Mutating a minibinder against Acidaminobacter thioredoxin

The target was thioredoxin from Acidaminobacter.

Target sequence: MPNLMIPIESKAHLTQLLESEEILVVYFSSVDCSVCHSVRPKLEALLSEVPVKIAQVESTKFVDIAGQHLIFAMPTVLIFQEGKEILRESRFIDFQKIERLMSLAFD

Starting binder sequence: MSDEERKLKILVLEEAAKELKALKDAGGDEDMARLIVEEIISNAYKIMKAKGYDPNEEMKKVEEEIRRLLKEYESQ

Predicted structure:
Amino acid sequence: MPNLMIPIESKAHLTQLLESEEILVVYFSSVDCSVCHSVRPKLEALLSEVPVKIAQVESTKFVDIAGQHLIFAMPTVLIFQEGKEILRESRFIDFQKIERLMSLAFD
Amino acid sequence: MSDEERKLKILVLEEAAKELKALKDAGGDEDMARLIVEEIISNAYKIMKAKGYDPNEEMKKVEEEIRRLLKEYESQ
């Protein structure tokens, strides 16, 4: 099954996912970001067989979440393990690095 | 200076360096490099304002270093 992104509805929603998921992928994007539109399907496809959730944060709507996580550029992919940030990729996303991290985490 | 403010300054500089390197590797031009740098600096100051940090001498040094990286990009 495709690993469809979960749109974040609130800061509490993201906090709940960070607490419940051993590994959580968080995708920061905005509707006016053309690069974000091309990256989103690539990330969903890359993680389609990986047992992780992908939370999507609309950064122009959730400025406080983006600020809390120090998001300087769009798109940004963060990966958390047990609530701690273990990967940060911005704008020019290194999909091989993400793939390698997922392989190590679920191997 | 707080641990969070120090982390912000480190991340801002690392992000700028990473994005300029990636842009050069992709064959991007100087106009794109300037836009990237201005966006990163602008977003860093927005985060500082939202968190109540005054721009200070250390952030100015980070901005100067980022602009030095941009000048290096433009000179190759």

All structures and changes in binding described here were predicted by computer, not measured in the lab.

The first step applied E39->M + I47->Y to the starting binder, the initial parent. In its second helix, E39 formed a salt bridge with the target's R91, and I47 rested against the target's L70 and F72. With these mutations, the binder was expected to bind less tightly. No reliable pose emerged. Methionine cannot keep the salt bridge and tyrosine may have been too bulky, so either could have been responsible.

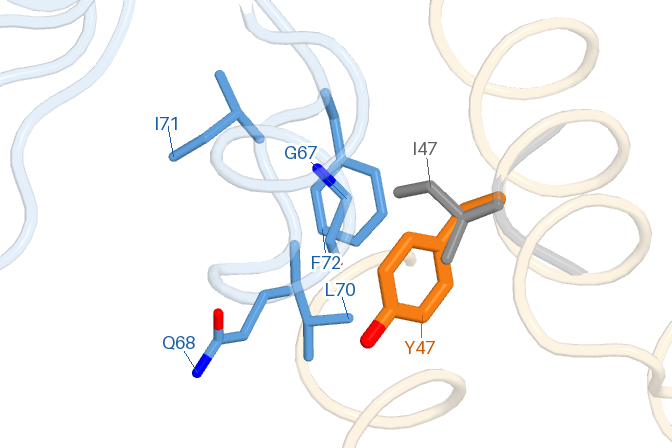
I47->Y, laid onto the parent's pose near target L70 and F72, with the old side chain gray, the new one orange and target residues blue. Here and below, any dashes link polar atoms that lie close in one sampled model; the discussion ignores those that don't recur across predictions.

Next, V12->A shortened a first-helix side chain that touched the target's F72. This improved predicted binding, and the variant became the parent. Alanine still touched F72, which binder I40 now reached too, while binder K18 moved its backbone hydrogen bond from target S90 to R88. The smaller side chain probably let the aromatic ring settle more comfortably between the helices.

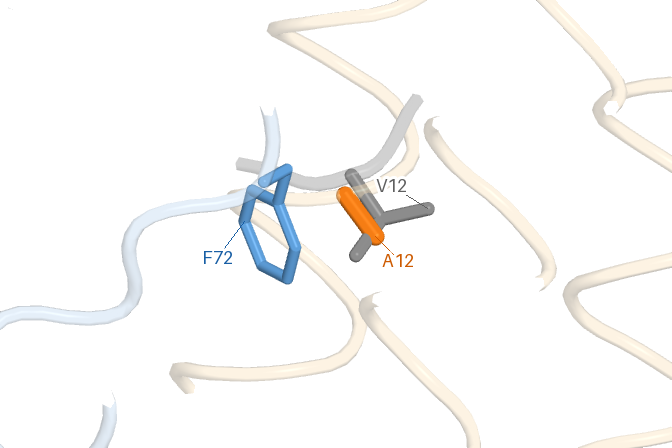
V12->A beside target F72.

A12->L + L23->A changed residues lying against the target's F72 and F92, respectively. The variant lost a great deal of predicted affinity and could not be placed with confidence. Leucine may have crowded F72, while alanine may have left F92 less covered.

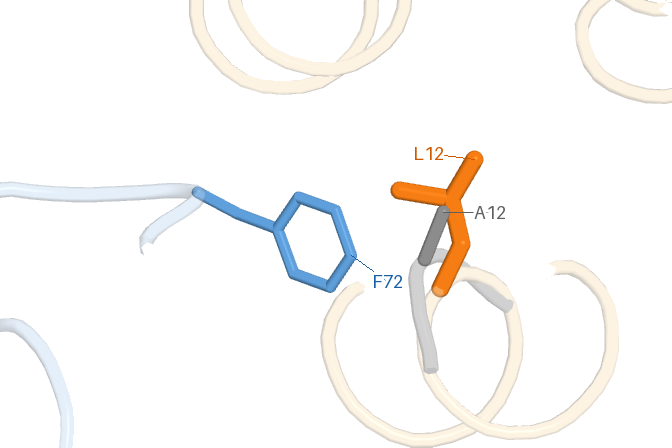
A12->L beside target F72.

In E4->L + N43->M, E4 had no lasting target contact, whereas N43 leaned on the target's F72 and hydrogen-bonded to its backbone. With this pair, the binder was expected to bind less tightly, and its pose was uncertain. N43->M was the likelier cause, since methionine cannot reproduce the amide's hydrogen bond.

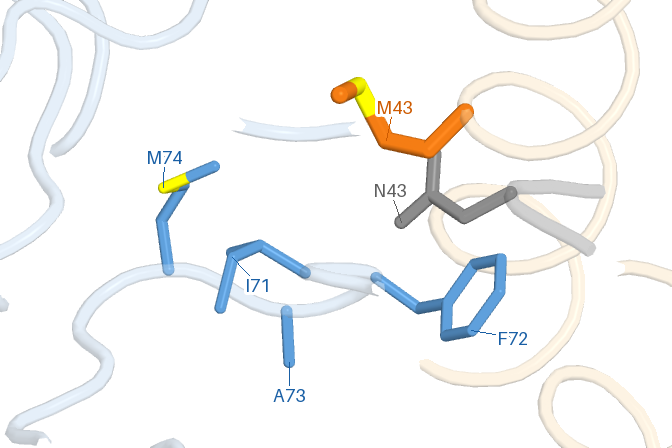
N43->M near target F72, A73 and M74.

L11->F + I40->M replaced L11, which touched the target's L70 and F72, and I40, which touched F72. The pair weakened modelled binding. Both new residues kept those contacts, F11 also reached target R88, and the backbone of binder A50 hydrogen-bonded to target Q68. However, binder K7 left L70, and binder E15 and K18 lost their hydrogen bonds to target S90 and R88. The extra bulk may have displaced the first helix.

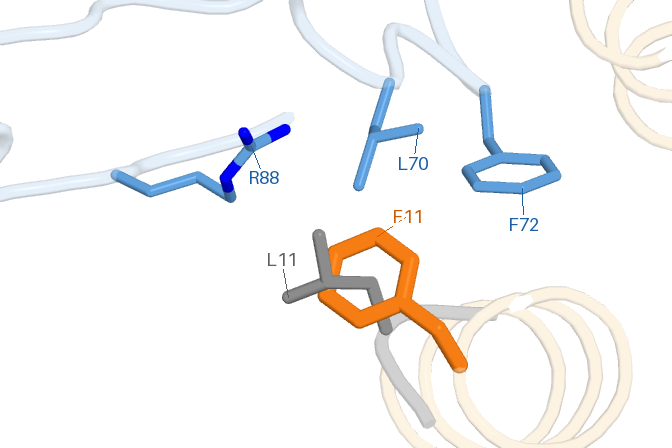
L11->F near target L70, F72 and R88.

E39->Y + N43->I removed both the salt bridge to the target's R91 and the side chain bonded to its F72 backbone. This variant suffered a large drop in predicted affinity, with no dependable pose. Hydrophobic bulk was apparently a poor substitute for polar links here, though the two mutations could not be separated.

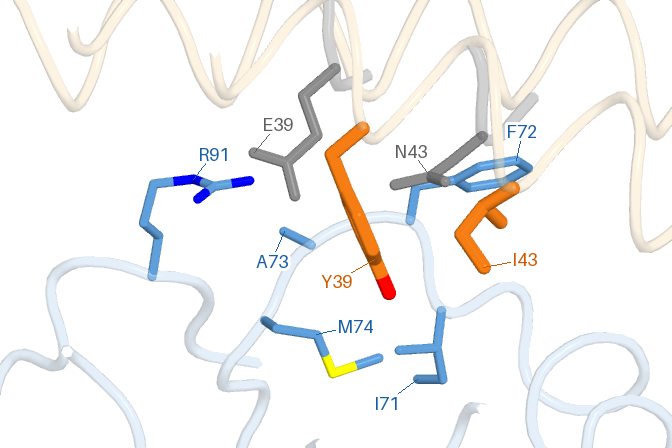
E39->Y + N43->I near target F72, M74 and R91.

K7->F + E15->L came next. K7 lay against the target's L70, while E15 touched its F72 and hydrogen-bonded to its S90. With these mutations, the binder was expected to bind less tightly. F7 stayed on L70, L15 touched F72 and S90, and binder E19 reached target F92. The added packing probably did not repay the loss of E15's hydrogen bond and of binder K18's bond to the target's R88 backbone.

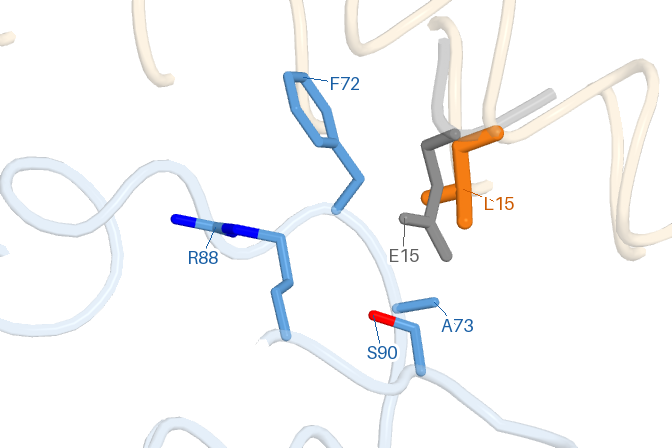
E15->L near target F72 and S90.

E15->W + I36->V again replaced the glutamate at the target's F72 and S90, and trimmed an isoleucine resting on its R91 and F92. This greatly weakened predicted binding and left the pose unresolved. Tryptophan may have been too large for glutamate's place, and valine may have loosened the packing at F92.

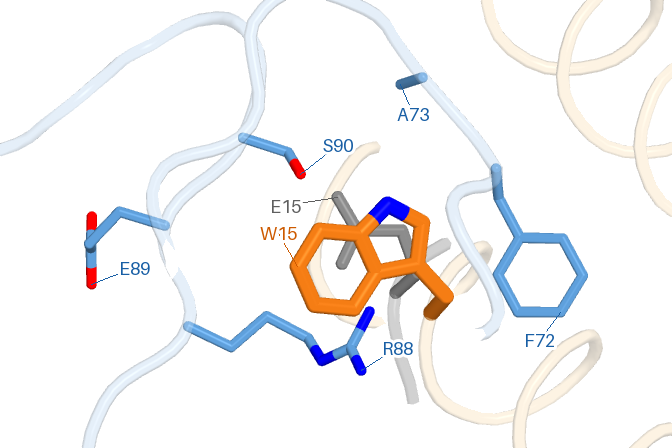
E15->W near target F72, R88 and S90.

In E19->D + K51->R, E19 packed and formed a salt bridge with the target's R91, while K51 only grazed its G67, Q68 and L70. The variant gained predicted affinity and became the parent. D19 kept both interactions with R91 and also touched target F92. R51 hydrogen-bonded to the backbone of G67 and Q68, and binder K18 exchanged target R88 for hydrogen bonds with S90. Arginine's broad guanidinium group suits exposed backbone carbonyls, although either mutation may have brought the gain.

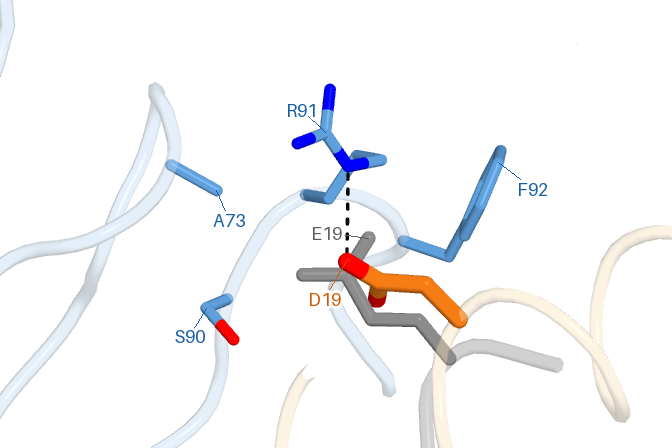
E19->D near target S90, R91 and F92.

L11->I + A12->Y altered neighbors that both touched the target's F72, with L11 also reaching its L70 and R88. With this pair, the binder was expected to bind far less tightly, and no convincing pose was found. Tyrosine probably overfilled a position where shrinking valine had helped, and isoleucine's branching may have added strain.

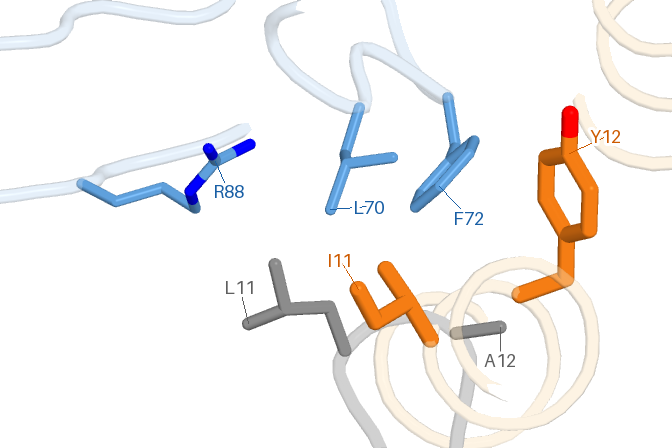
L11->I + A12->Y near target L70, F72 and R88.

L11->A + D19->L gave up leucine's contacts with the target's L70, F72 and R88, and changed the aspartate that touched its F92 and paired with R91. This improved predicted binding, so both mutations were carried forward. A11 touched F72, and L19 lay against target S90 and R91. Binder E39 now packed against target A73 and hydrogen-bonded to the M74 backbone, while binder K7 and L8 left L70 and K18 lost its bond to the S90 backbone. A small shift in seating may have outweighed these losses, and the salt bridge at position 19 proved dispensable.

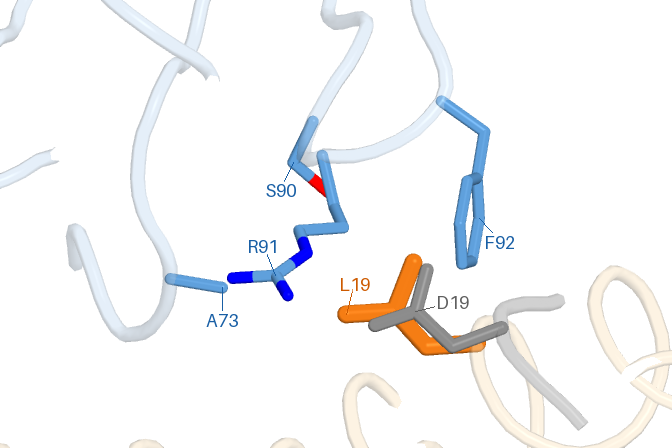
D19->L near target S90, R91 and F92.

A26->R + M32->Q involved peripheral residues: A26 had no consistent target contact, and M32 merely brushed the target's F92. The variant gained modelled affinity and became the parent. R26 packed against F92, as did binder A22, while Q32 made no steady contact. Arginine's long side chain can cover an aromatic ring while leaving its charge in water, a plausible benefit, though M32->Q may also have contributed.

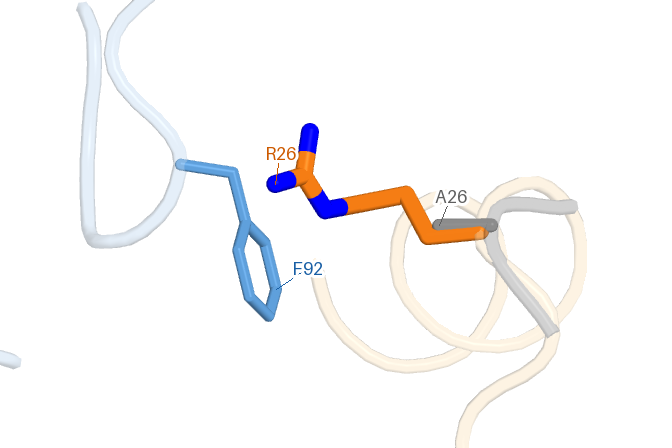
A26->R beside target F92.

A22->E + I47->V changed the alanine on the target's F92 and the isoleucine on its G67 and F72. With these mutations, the binder was expected to bind about as tightly, and the parent was retained. E22 still touched F92, and V47 kept isoleucine's contacts and added target L70. Elsewhere, binder L19 reached F92, R51 bonded to the target's Q68 backbone and L8 moved from F72 to L70, but I40 lost F72. These gains and losses seemed to cancel.

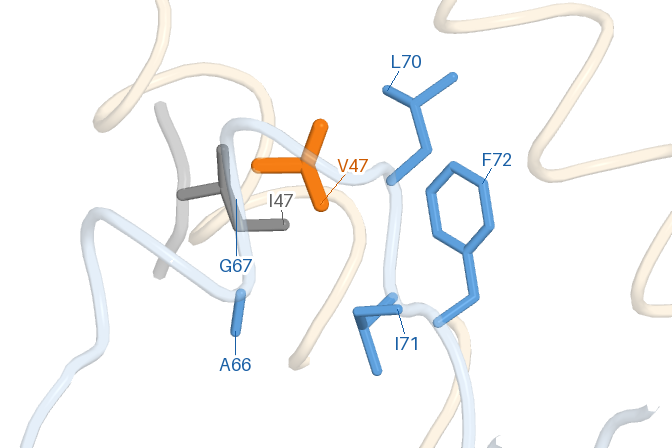
I47->V near target G67, L70 and F72.

In L8->V + E30->A, L8 touched the target's F72, and E30 had no regular partner on the target. The pair had essentially no effect on predicted binding and was not adopted. V8 still reached F72, A30 stayed clear of the target, and binder I47 picked up target L70. A smaller hydrophobic residue appeared sufficient at position 8.

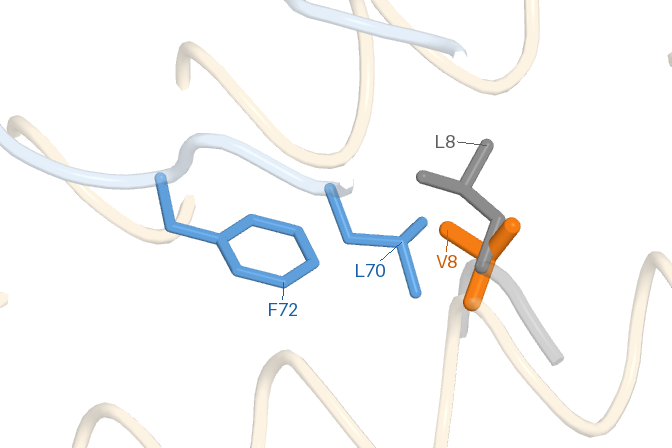
L8->V near target L70 and F72.

E39->Q + I40->L made conservative changes to E39, which packed against the target's A73 and bonded to its M74 backbone, and to I40, which touched its F72. The variant lost much of its predicted affinity. L40 stayed on F72 and binder A50 reached target V63, but Q39 only skimmed F72 and target R91. The missing hydrogen bond suggested that a neutral amide could not stand in for the carboxylate, although I40->L may have shared the blame.

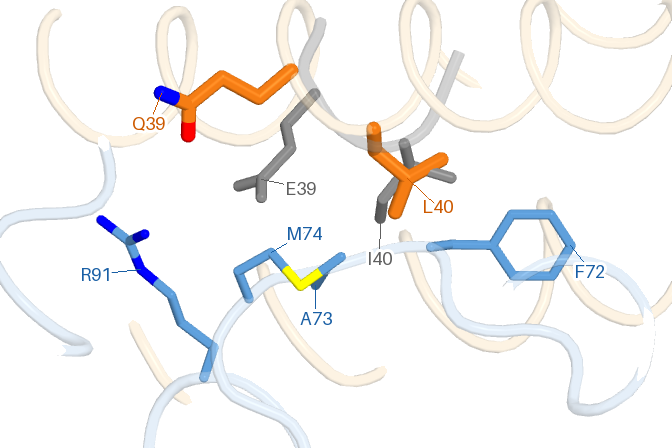
E39->Q + I40->L near target F72, A73, M74 and R91.

A12->W + E15->H put rings in place of two residues touching the target's F72, with E15 also bonded to its S90. With this pair, the binder was expected to bind much less tightly. Both rings touched F72, but the hydrogen bond to S90 was gone. That loss, crowding at position 12, or both could explain the result.

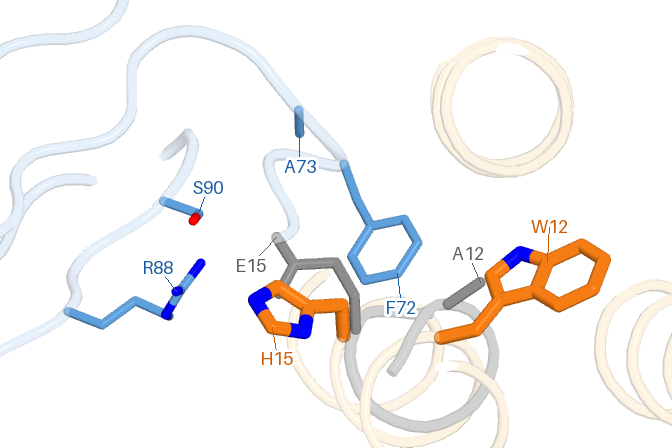
A12->W + E15->H near target F72 and S90.

R26->G + I40->E replaced side chains resting on the target's F92 and F72, respectively. This sharply weakened predicted binding, and no trustworthy pose remained. Glycine offers no side chain to cover F92 and tends to destabilize helices, while glutamate probably placed an unwelcome charge beside F72.

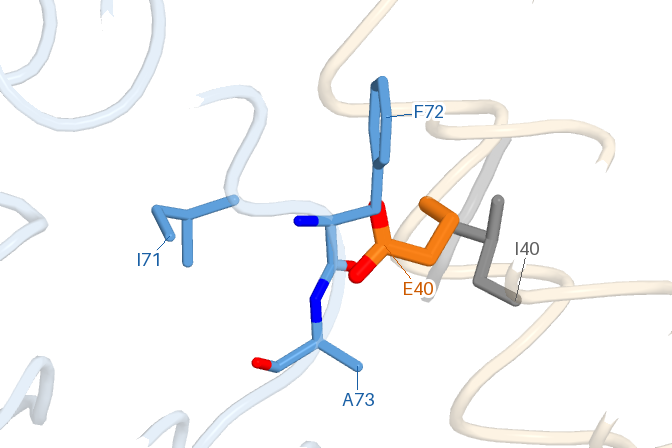
I40->E, laid onto the parent's pose near target I71, F72 and A73.

E39->L changed only the glutamate that engaged the target's A73 and M74 backbone. The variant showed a large loss of predicted affinity. Leucine lost both interactions and made just a glancing contact with target F72. With no other mutation involved, this was direct evidence that position 39 mattered, probably because a carboxylate accepts a backbone hydrogen bond that leucine cannot.

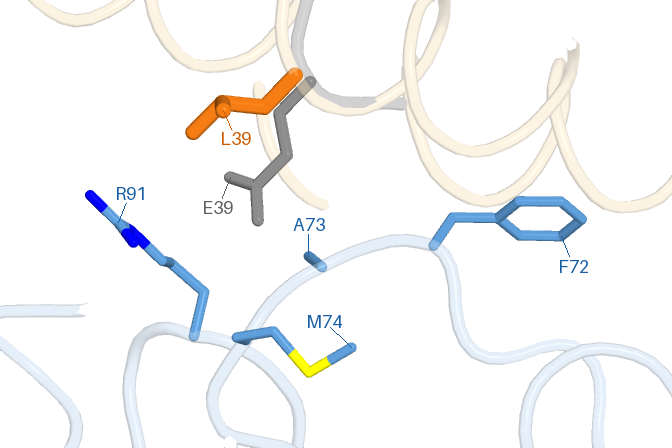
E39->L near target F72, A73, M74 and R91.

R26->Y + E39->I replaced the arginine on the target's F92 and the same glutamate at its A73 and M74. With these mutations, the binder was expected to bind far less tightly. Y26 found no stable contact, and I39 only brushed target F72, A73 and R91. Given the E39->L result, losing the glutamate could have been enough, leaving tyrosine's share unclear.

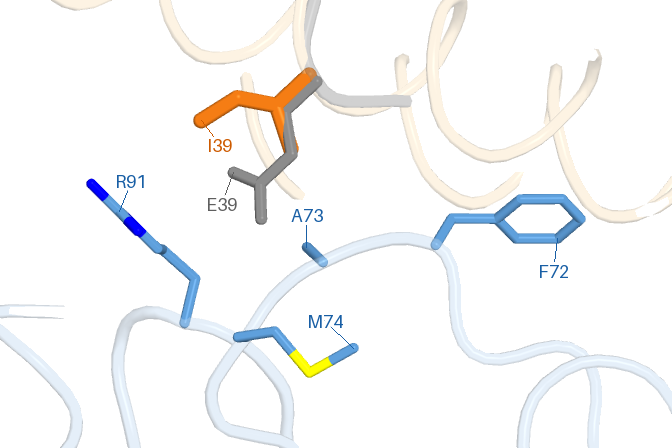
E39->I near target F72, A73, M74 and R91.

The best design overall was the parent established by A26->R + M32->Q. Relative to the start, it carried L11->A + V12->A + E19->L + A26->R + M32->Q + K51->R. It was predicted to bind far more tightly, with a confidently modelled interface.

Final binder sequence: MSDEERKLKIAALEEAAKLLKALKDRGGDEDQARLIVEEIISNAYKIMKARGYDPNEEMKKVEEEIRRLLKEYESQ

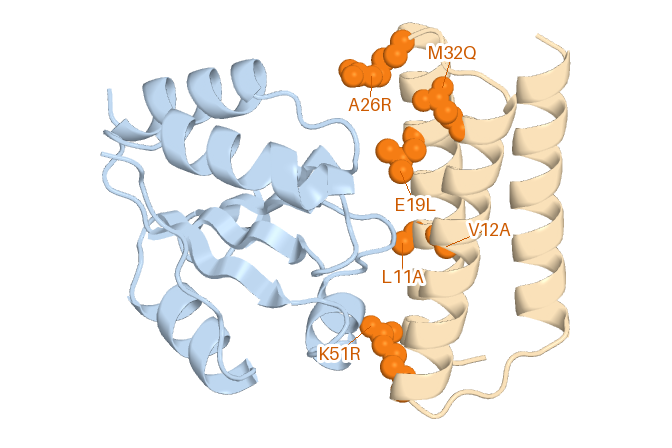
The final complex, with the target pale blue, the binder pale orange and side chains that differ from the start shown as orange spheres.

The predictions favored a binder that cradled the target's F72 between its helices. That meant alanine at binder positions 11 and 12, with aliphatic side chains at 8, 40 and 47; valine was tolerated at 8 and 47. Around the target's F92, they favored packing from binder A22, L23, R26 and I36, with L19 against the neighboring S90 and R91.

They also favored precise polar links, especially from binder E39 to the target's M74 backbone. Binder N43 bonded to the F72 backbone, E15 to S90 and R51 to the G67 backbone. Every variant that replaced E39, N43 or E15 was predicted to bind worse, though among these only E39 was changed alone. The changes to avoid, by these predictions, were losing those polar groups, adding bulk at positions 11 and 12, and probably putting a charge at position 40.